The target is a phage tail assembly protein from Acidaminococcus, possibly a single domain of it: MAKKELDTVQNSAAEVEENVVVLHKPLADGTDKLVLDFERINGRTLISCEKQARKLDPAITVLALSQVYQALVAGAATNLKYDEVLNLSGKDFTALCLKAQGFLLQ

The starting nanobody, numbered sequentially along its chain, is: EVQLVESGGGLVQAGGSLRLSCAASGSIADSYWMRWYRQAPGKQRELVASIDFKGYTNYVDSVKGRFTISRDNAENTLYLQMNSLKPEDTAVYYCWDRGPIGDYEDYWGQGTQVTVSS

In silico complex, binder last:
């Protein structure tokens, strides 16, 4: 029972790793969903995002929990400029940042 | 730097079809988005269709069911198949691409004129 329940939880966690945000408010260009392409994010990109995040918010203490950093990484994964990510609706911005957080903490 | 060259525009009667092509000078396999925009005289440039790296497409409502965007990564070419053309589709059509991760420059073609006569 306990081992079988643990395997079920692990399988469910793997299914949660889908990297798609369905937008509540489409982008100005009509785009209504964003696929986060974390497969193309490498260490150079992450370091570049970190440098930019620390310029934008020098008070960052835990990088992976910074929404500024998460937005920059999500922007890289969706080929969106930082300002384009910031212009998302609040619900869509938060959803995108949570996907990036999941990537960063794994 | 990516250069984009559109072709396939021209004059066509209402109800007709055209296929636009956009040849890219570099590999488009790394592009997250490719898009077609259009600009009618006196109006702002508007999105017509987009395709992402997974092949997911989006269309402005006025062209849904009539236009089809596609890409061929091996030929570095983006296409727009335009069917059931209407006079309101008259515009200069532009291909758009953004560079790979880390290069957020927008690259535009010079445009190709599409004119739909009634």
């Amino acid at each position: 029972m306990a081992k079988k329940e643990l395997d079920t939880v692990q399988n469910s966690a793997a299914e949660v790793e889908e990297n798609v945000v369905v937008l509540h408010k489409p982008l100005a260009d009509g785009t209504d969903k964003l696929v986060l392409d974390f497969e193309r994010i490498n260490g150079r990109t992450l370091i570049s995002c970190e440098k930019q995040a620390r310029k934008l918010d020098p008070a960052i203490t835990v990088l992976a929990l910074s929404q500024v950093y998460q937005a920059l990484v999500a922007g890289a994964a969706t080929n969106l400029k930082y300002d384009e990510v910031l212009n998302l609706s609040g619900k869509d911005f938060t959803a995108l940042c949570l996907k990036a957080q999941g990537f960063l903490l794994q | 730097e990516v250069q984009l060259v559109e072709s396939g525009g021209g004059l066509v009667q209402a109800g007709g079809s055209l296929r636009l092509s956009c040849a890219a000078s570099g590999s488009i396999a790394d592009s997250y988005w490719m898009r077609w925009y259009r600009q009618a005289p006196g109006k702002q440039r508007e999105l017509v269709a987009s395709i992402d790296f997974k092949g997911y497409t989006n269309y402005v409502d006025s062209v849904k069911g009539r236009f089809t965007i596609s890409r061929d990564n091996a030929e570095n070419t983006l296409y727009l198949q335009m069917n059931s053309l209407k006079p309101e589709d008259t515009a200069v059509y532009y291909c758009w691409d953004r560079g790979p991760i880390g290069d957020y420059e927008d690259y535009w073609g010079q445009g190709t004129q599409v004119t739909v006569s009634s």

All structures and outcomes described here are computed predictions, and none has been verified by measurement.

Note that Y32K with Y56F greatly weakens predicted affinity. In the starting binder, Y32 of CDR1 hydrogen bonds to the backbone of target V35 and lies against V35, T78 and N79, while Y56 of CDR2 rests on target K33 and V35. The variant cannot be placed reliably, and the two effects cannot be separated.

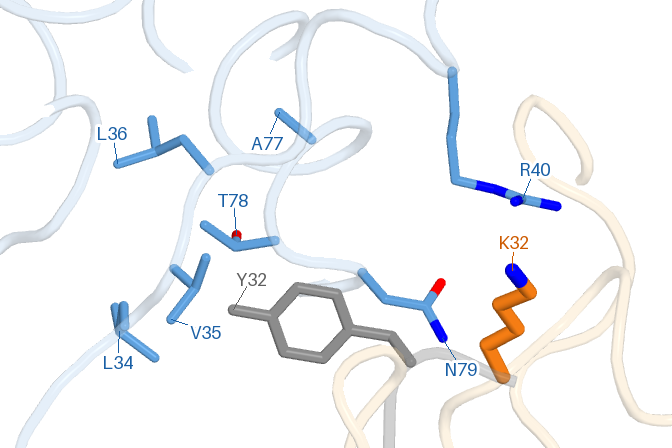
Y32K near target V35, T78 and N79, with the old side chain gray, the new one orange and target residues blue. These views use one predicted model apiece and draw its polar contacts as dashes; the description keeps to bonds found in a majority of the models.

The W33H variant shows poorer predicted binding. W33, in CDR1, lies against target T31 and L34 and hydrogen bonds to the T78 backbone. Histidine holds no lasting contact, probably because its smaller ring cannot span this site.

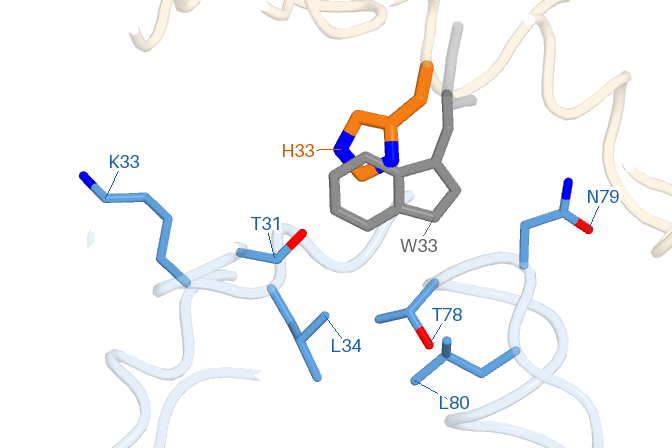
W33H near target T31, L34 and T78.

The binder with R98S and G99N is predicted to fall far short of the running best. In CDR3, R98 forms a salt bridge with target E84, hydrogen bonds to the N79 backbone and lies along N79 and K81, whereas binder G99 only grazes N79. No dependable pose emerges. Serine lacks arginine's reach and charge, but either replacement could be responsible.

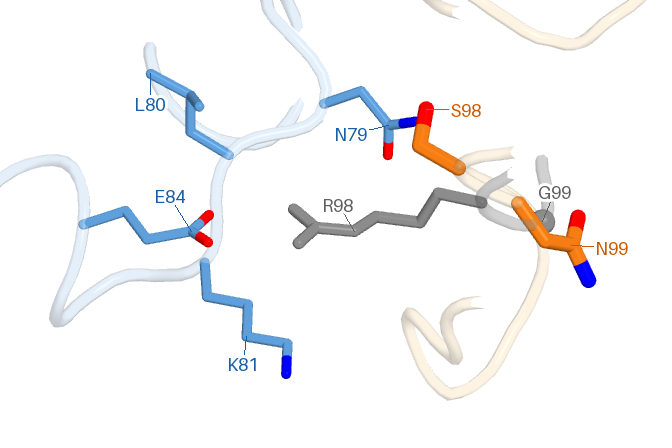
R98S and G99N, laid onto the earlier design's pose, near target N79, K81 and E84.

Per the model, Y32W with D52S probably lowers affinity sharply. The first enlarges the well-engaged CDR1 tyrosine, and the second removes a CDR2 charge that only brushes target V35. The indole may fit poorly, but the complex is too uncertain to show this.

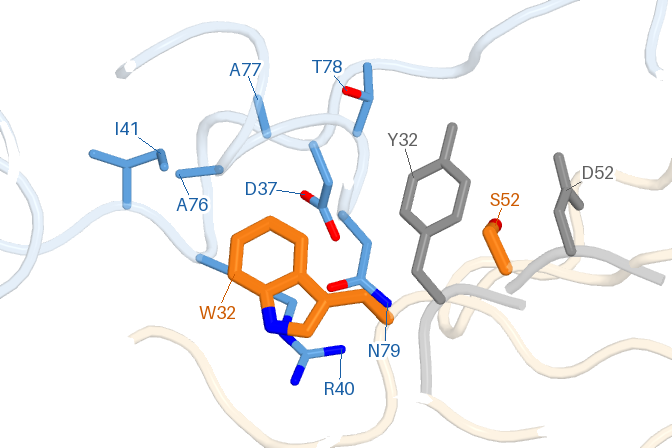
Y32W and D52S with target R40, T78 and N79.

In the variant with Y56F and N58G, predicted recognition of the target is better. Binder F56 still rests on target K33 and V35, so the hydroxyl appears dispensable. Glycine at CDR2 position 58 gives up a hydrogen bond to the target G30 backbone. In exchange, binder Y59 gains a backbone-to-backbone hydrogen bond with target D29, binder V60 settles against D29, and binder W33 reaches target N79. Removing the side chain may let this strand approach more closely. Both replacements are carried forward.

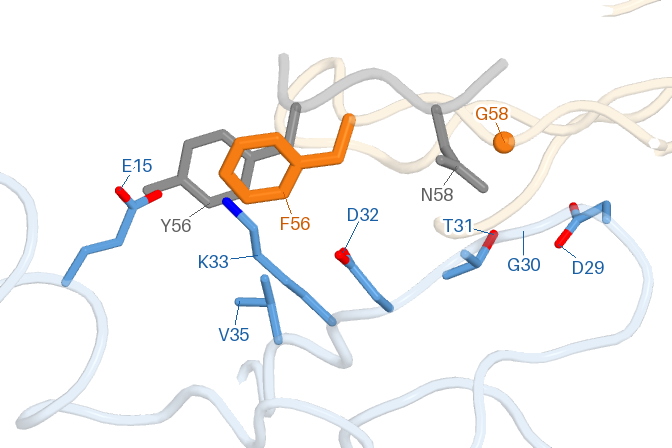
N58G and Y56F near target D29, G30, K33 and V35.

Note that G58R with G102Y greatly weakens predicted affinity. Binder G58 skims target D29 and T31, and G102 of CDR3 has no stable partner. With both glycines made bulky, no reliable placement is found, so crowding is only a possible cause.

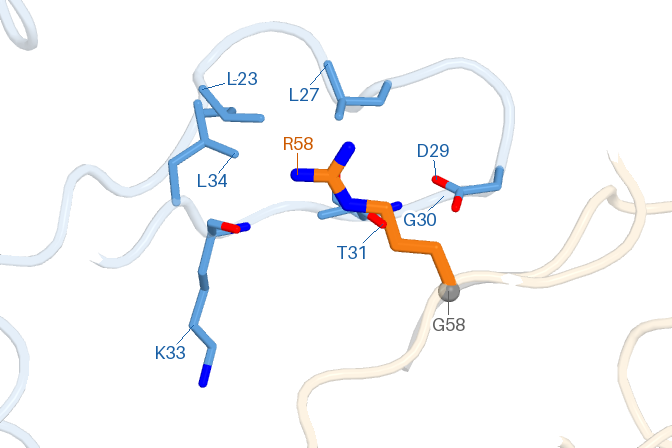
G58R, laid onto the earlier design's pose, near target D29, G30 and T31.

The variant with G58Y and I101F shows much poorer modelled binding. Binder Y58 meets target G30, and F101 of CDR3 keeps the isoleucine's contact with target R40 but not A76. Salt bridges form from binder D30 and R35 to target R40 and D29, respectively. However, binder D30, W33 and S50 lose their hydrogen bonds to target R40, T78 and D29, which suggests that the added bulk disturbs the fit.

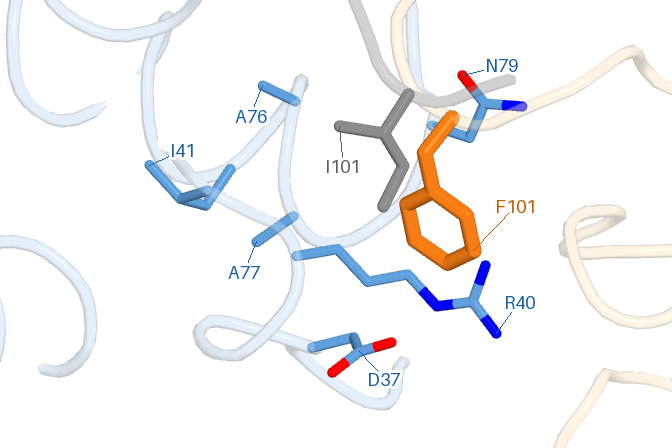
I101F near target R40 and A76.

The binder with G99D and I101F is predicted to outbind the running best. D99 keeps the backbone hydrogen bond to target N79 that G99 makes in that design, while F101 only brushes target R40, where isoleucine lay against R40 and A76. Binder Y32 gains contact with R40, but binder Y104 loses its hydrogen bond to the target A76 backbone and its contact with N79, and binder D106 loses a salt bridge to target K81. These contacts do not readily explain the gain. Both replacements are kept.

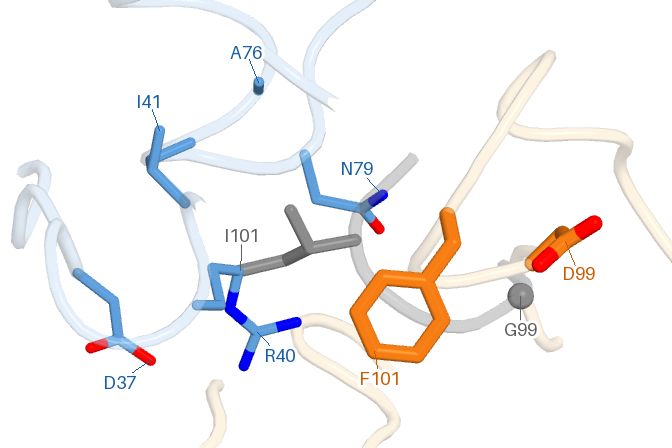
I101F and G99D near target R40, A76 and N79.

Per the model, Y104I probably lowers affinity by a wide margin. This CDR3 tyrosine covers target A76, L80 and K81, whereas isoleucine meets target Q52 instead. Binder V60 also leaves target D29, and binder D99 loses its hydrogen bond to target N79. The broad ring seems to help seat the whole binder.

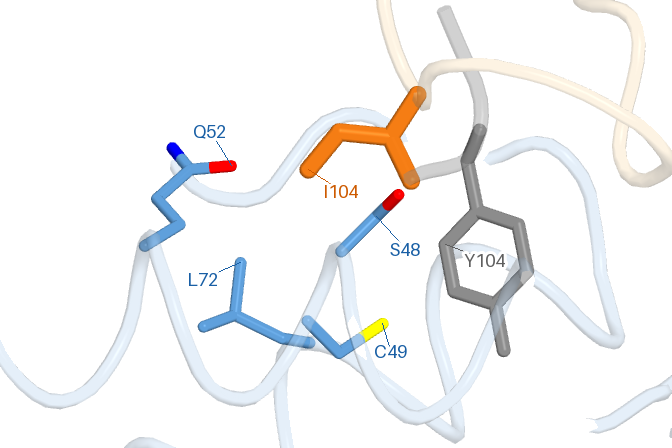
Y104I, with the old binder laid onto the new pose, near target C49, Q52 and L72.

In the R35K variant, predicted recognition of the target is better. Although this CDR1 arginine pairs with target D29 in the starting design, it has no persistent target contact in the running best, and neither does lysine. The contacts leave the improvement unexplained. R35K is carried forward.

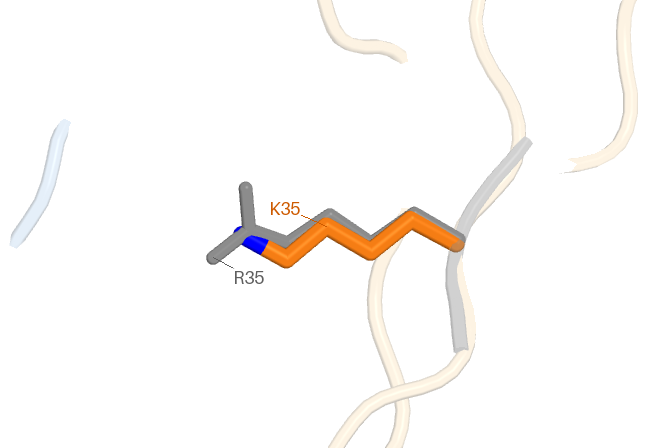
R35K, with no target residue close enough to be drawn.

Note that G58I with D103N greatly weakens predicted affinity. The binder shifts, so that position 58 grazes target K33 and V35 rather than D29 and T31, while CDR3 position 103 remains at the fringe of target K81. Binder W33 and S50 lose their hydrogen bonds to target T78 and D29, and binder K54 leaves target V35. The branched side chain plausibly obstructs the close approach of CDR2.

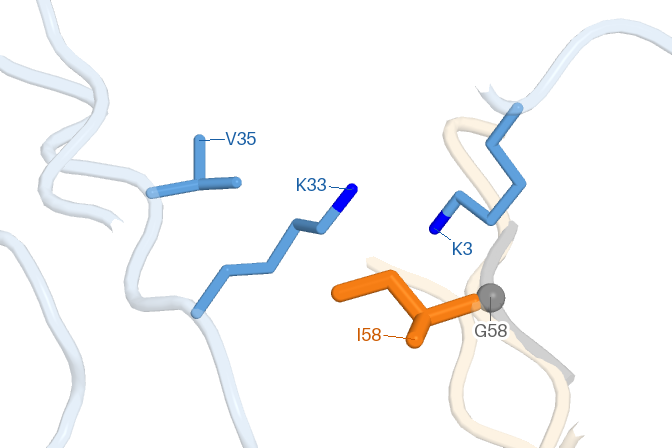
G58I, with the old binder laid onto the new pose, near target K33 and V35.

The variant with G58N and D99G shows poorer predicted binding. Both replacements restore starting residues. N58 touches target D29, G30 and T31 and hydrogen bonds to T31, yet the backbone bond between binder Y59 and target D29 disappears. G99 only grazes target N79. Binder F101 gains target A76, while binder Y32 and W33 lose contact with target R40 and N79, respectively. Side-chain contacts at position 58 may be a poor trade for backbone pairing.

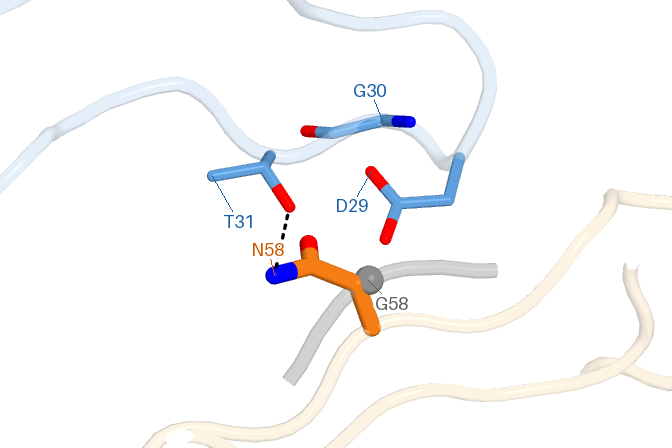
G58N near target D29, G30 and T31.

The binder with R98K and D99S is expected to underperform the running best by far. It has no trustworthy pose in which to follow the former bonds to target N79 and E84. Lysine keeps the charge but lacks arginine's flat, hydrogen-bonding guanidinium group, so charge alone may not suffice, although D99S could also contribute.

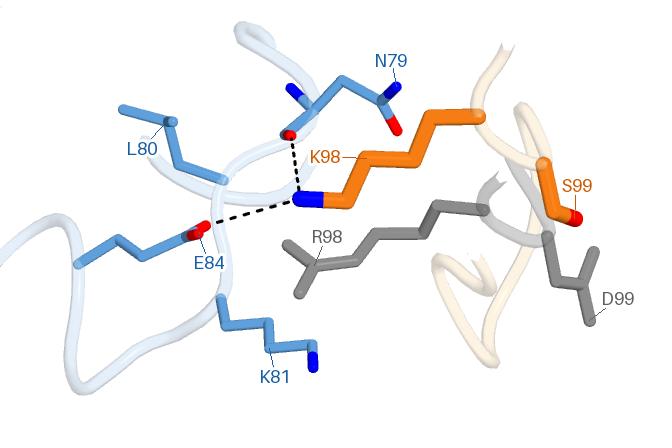
R98K and D99S near target N79, K81 and E84.

Per the model, Y32R with R98Q probably lowers affinity steeply. The binder gives up both the ring that lies against target R40, T78 and N79 and the charge that pairs with target E84. An arginine near R40 might also be repelled, but the variant cannot be positioned with confidence.

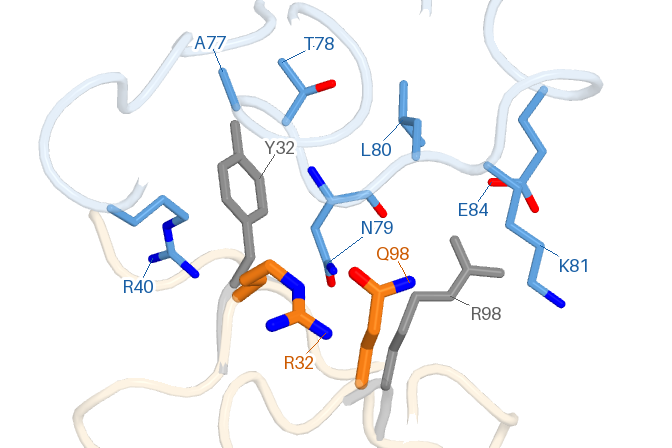
Y32R and R98Q, laid onto the earlier design's pose, near target R40, N79 and E84.

In the W33I variant, predicted recognition of the target is poorer. Isoleucine keeps neither the tryptophan's contacts with target L34 and N79 nor its hydrogen bond to the T78 backbone. Target D29 gains a salt bridge with binder K35 but loses hydrogen bonds with binder S50 and Y59, and binder F56 leaves target V35. Hydrophobicity alone apparently cannot stand in for the indole.

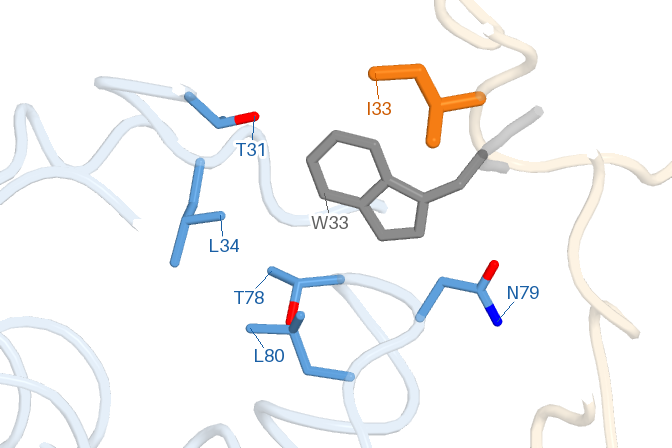
W33I near target L34, T78 and N79.

Note that D99L with D106F greatly weakens predicted affinity. In CDR3, L99 loses the backbone hydrogen bond to target N79, and F106 lacks even the aspartate's glancing contact with target K81, although binder F101 gains target A76. Exchanging acidic for hydrophobic side chains may reshape the loop or reduce its attraction to this basic patch.

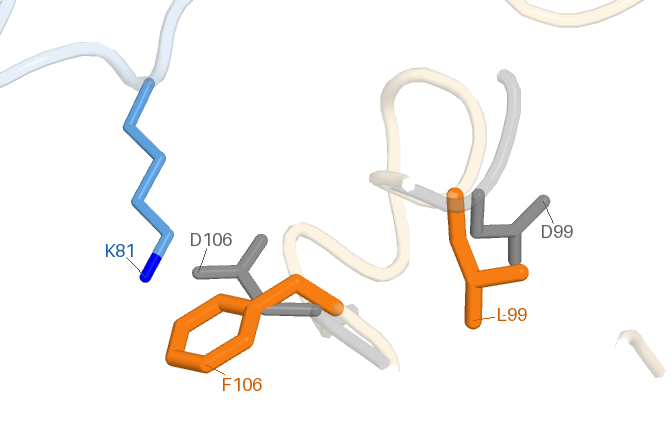
D99L and D106F with target K81.

The variant with W33Q and P100S shows much poorer computed binding. Q33 retains none of the tryptophan's contacts, and S100 of CDR3 brushes only target N79, where proline also brushed R40. Binder V60 parts from target D29, and binder D99 loses its bond to target N79. Glutamine can donate a hydrogen bond but offers no large ring, and removing proline may also loosen the loop.

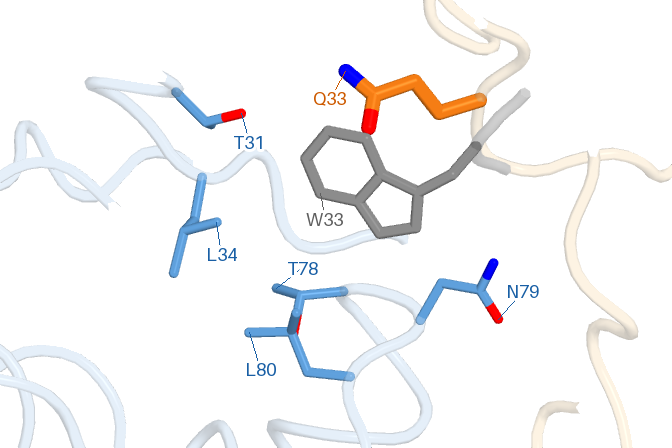
W33Q near target L34, T78 and N79.

The best design overall carries R35K, Y56F, N58G, G99D and I101F, has a confidently modelled interface and is predicted to bind far better than the start: EVQLVESGGGLVQAGGSLRLSCAASGSIADSYWMKWYRQAPGKQRELVASIDFKGFTGYVDSVKGRFTISRDNAENTLYLQMNSLKPEDTAVYYCWDRDPFGDYEDYWGQGTQVTVSS

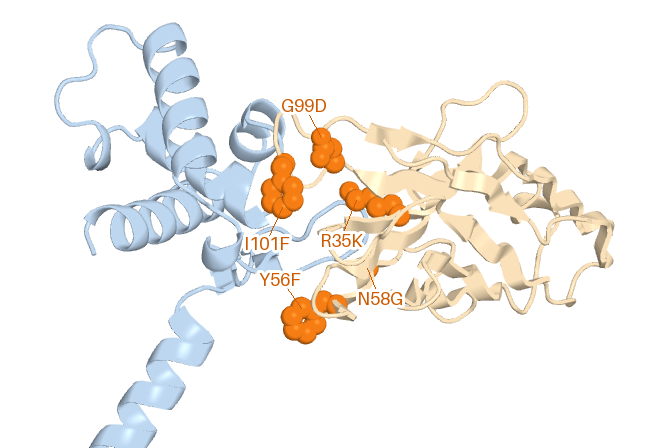
The final complex, with the target pale blue, the binder pale orange and the side chains that differ from the start as orange spheres.

The predictions favor a binder anchored around target T78 to K81 by Y32, W33, R98 and Y104. Single replacements give the clearest support for a large, hydrogen-bond-donating indole at binder position 33 and an aromatic ring at 104. Tyrosine at 32, bonded to the target V35 backbone, and arginine at 98, paired with target E84, also appear important, though they are only ever replaced alongside other residues.

At the target's D29 loop, the predictions favor glycine at binder position 58, with binder L47, S50, Y59 and V60 engaging D29 and binder F53, K54 and F56 covering target V35. They also prefer lysine to arginine at binder position 35, and D99 together with F101, for reasons the contacts leave unclear. They argue against smaller side chains at 33, against isoleucine at 104 and, on the evidence of paired replacements, against adding a side chain at 58 or making positions 99 and 106 hydrophobic. New salt bridges do not appear to compensate for losing the hydrogen bonds to the target's backbone.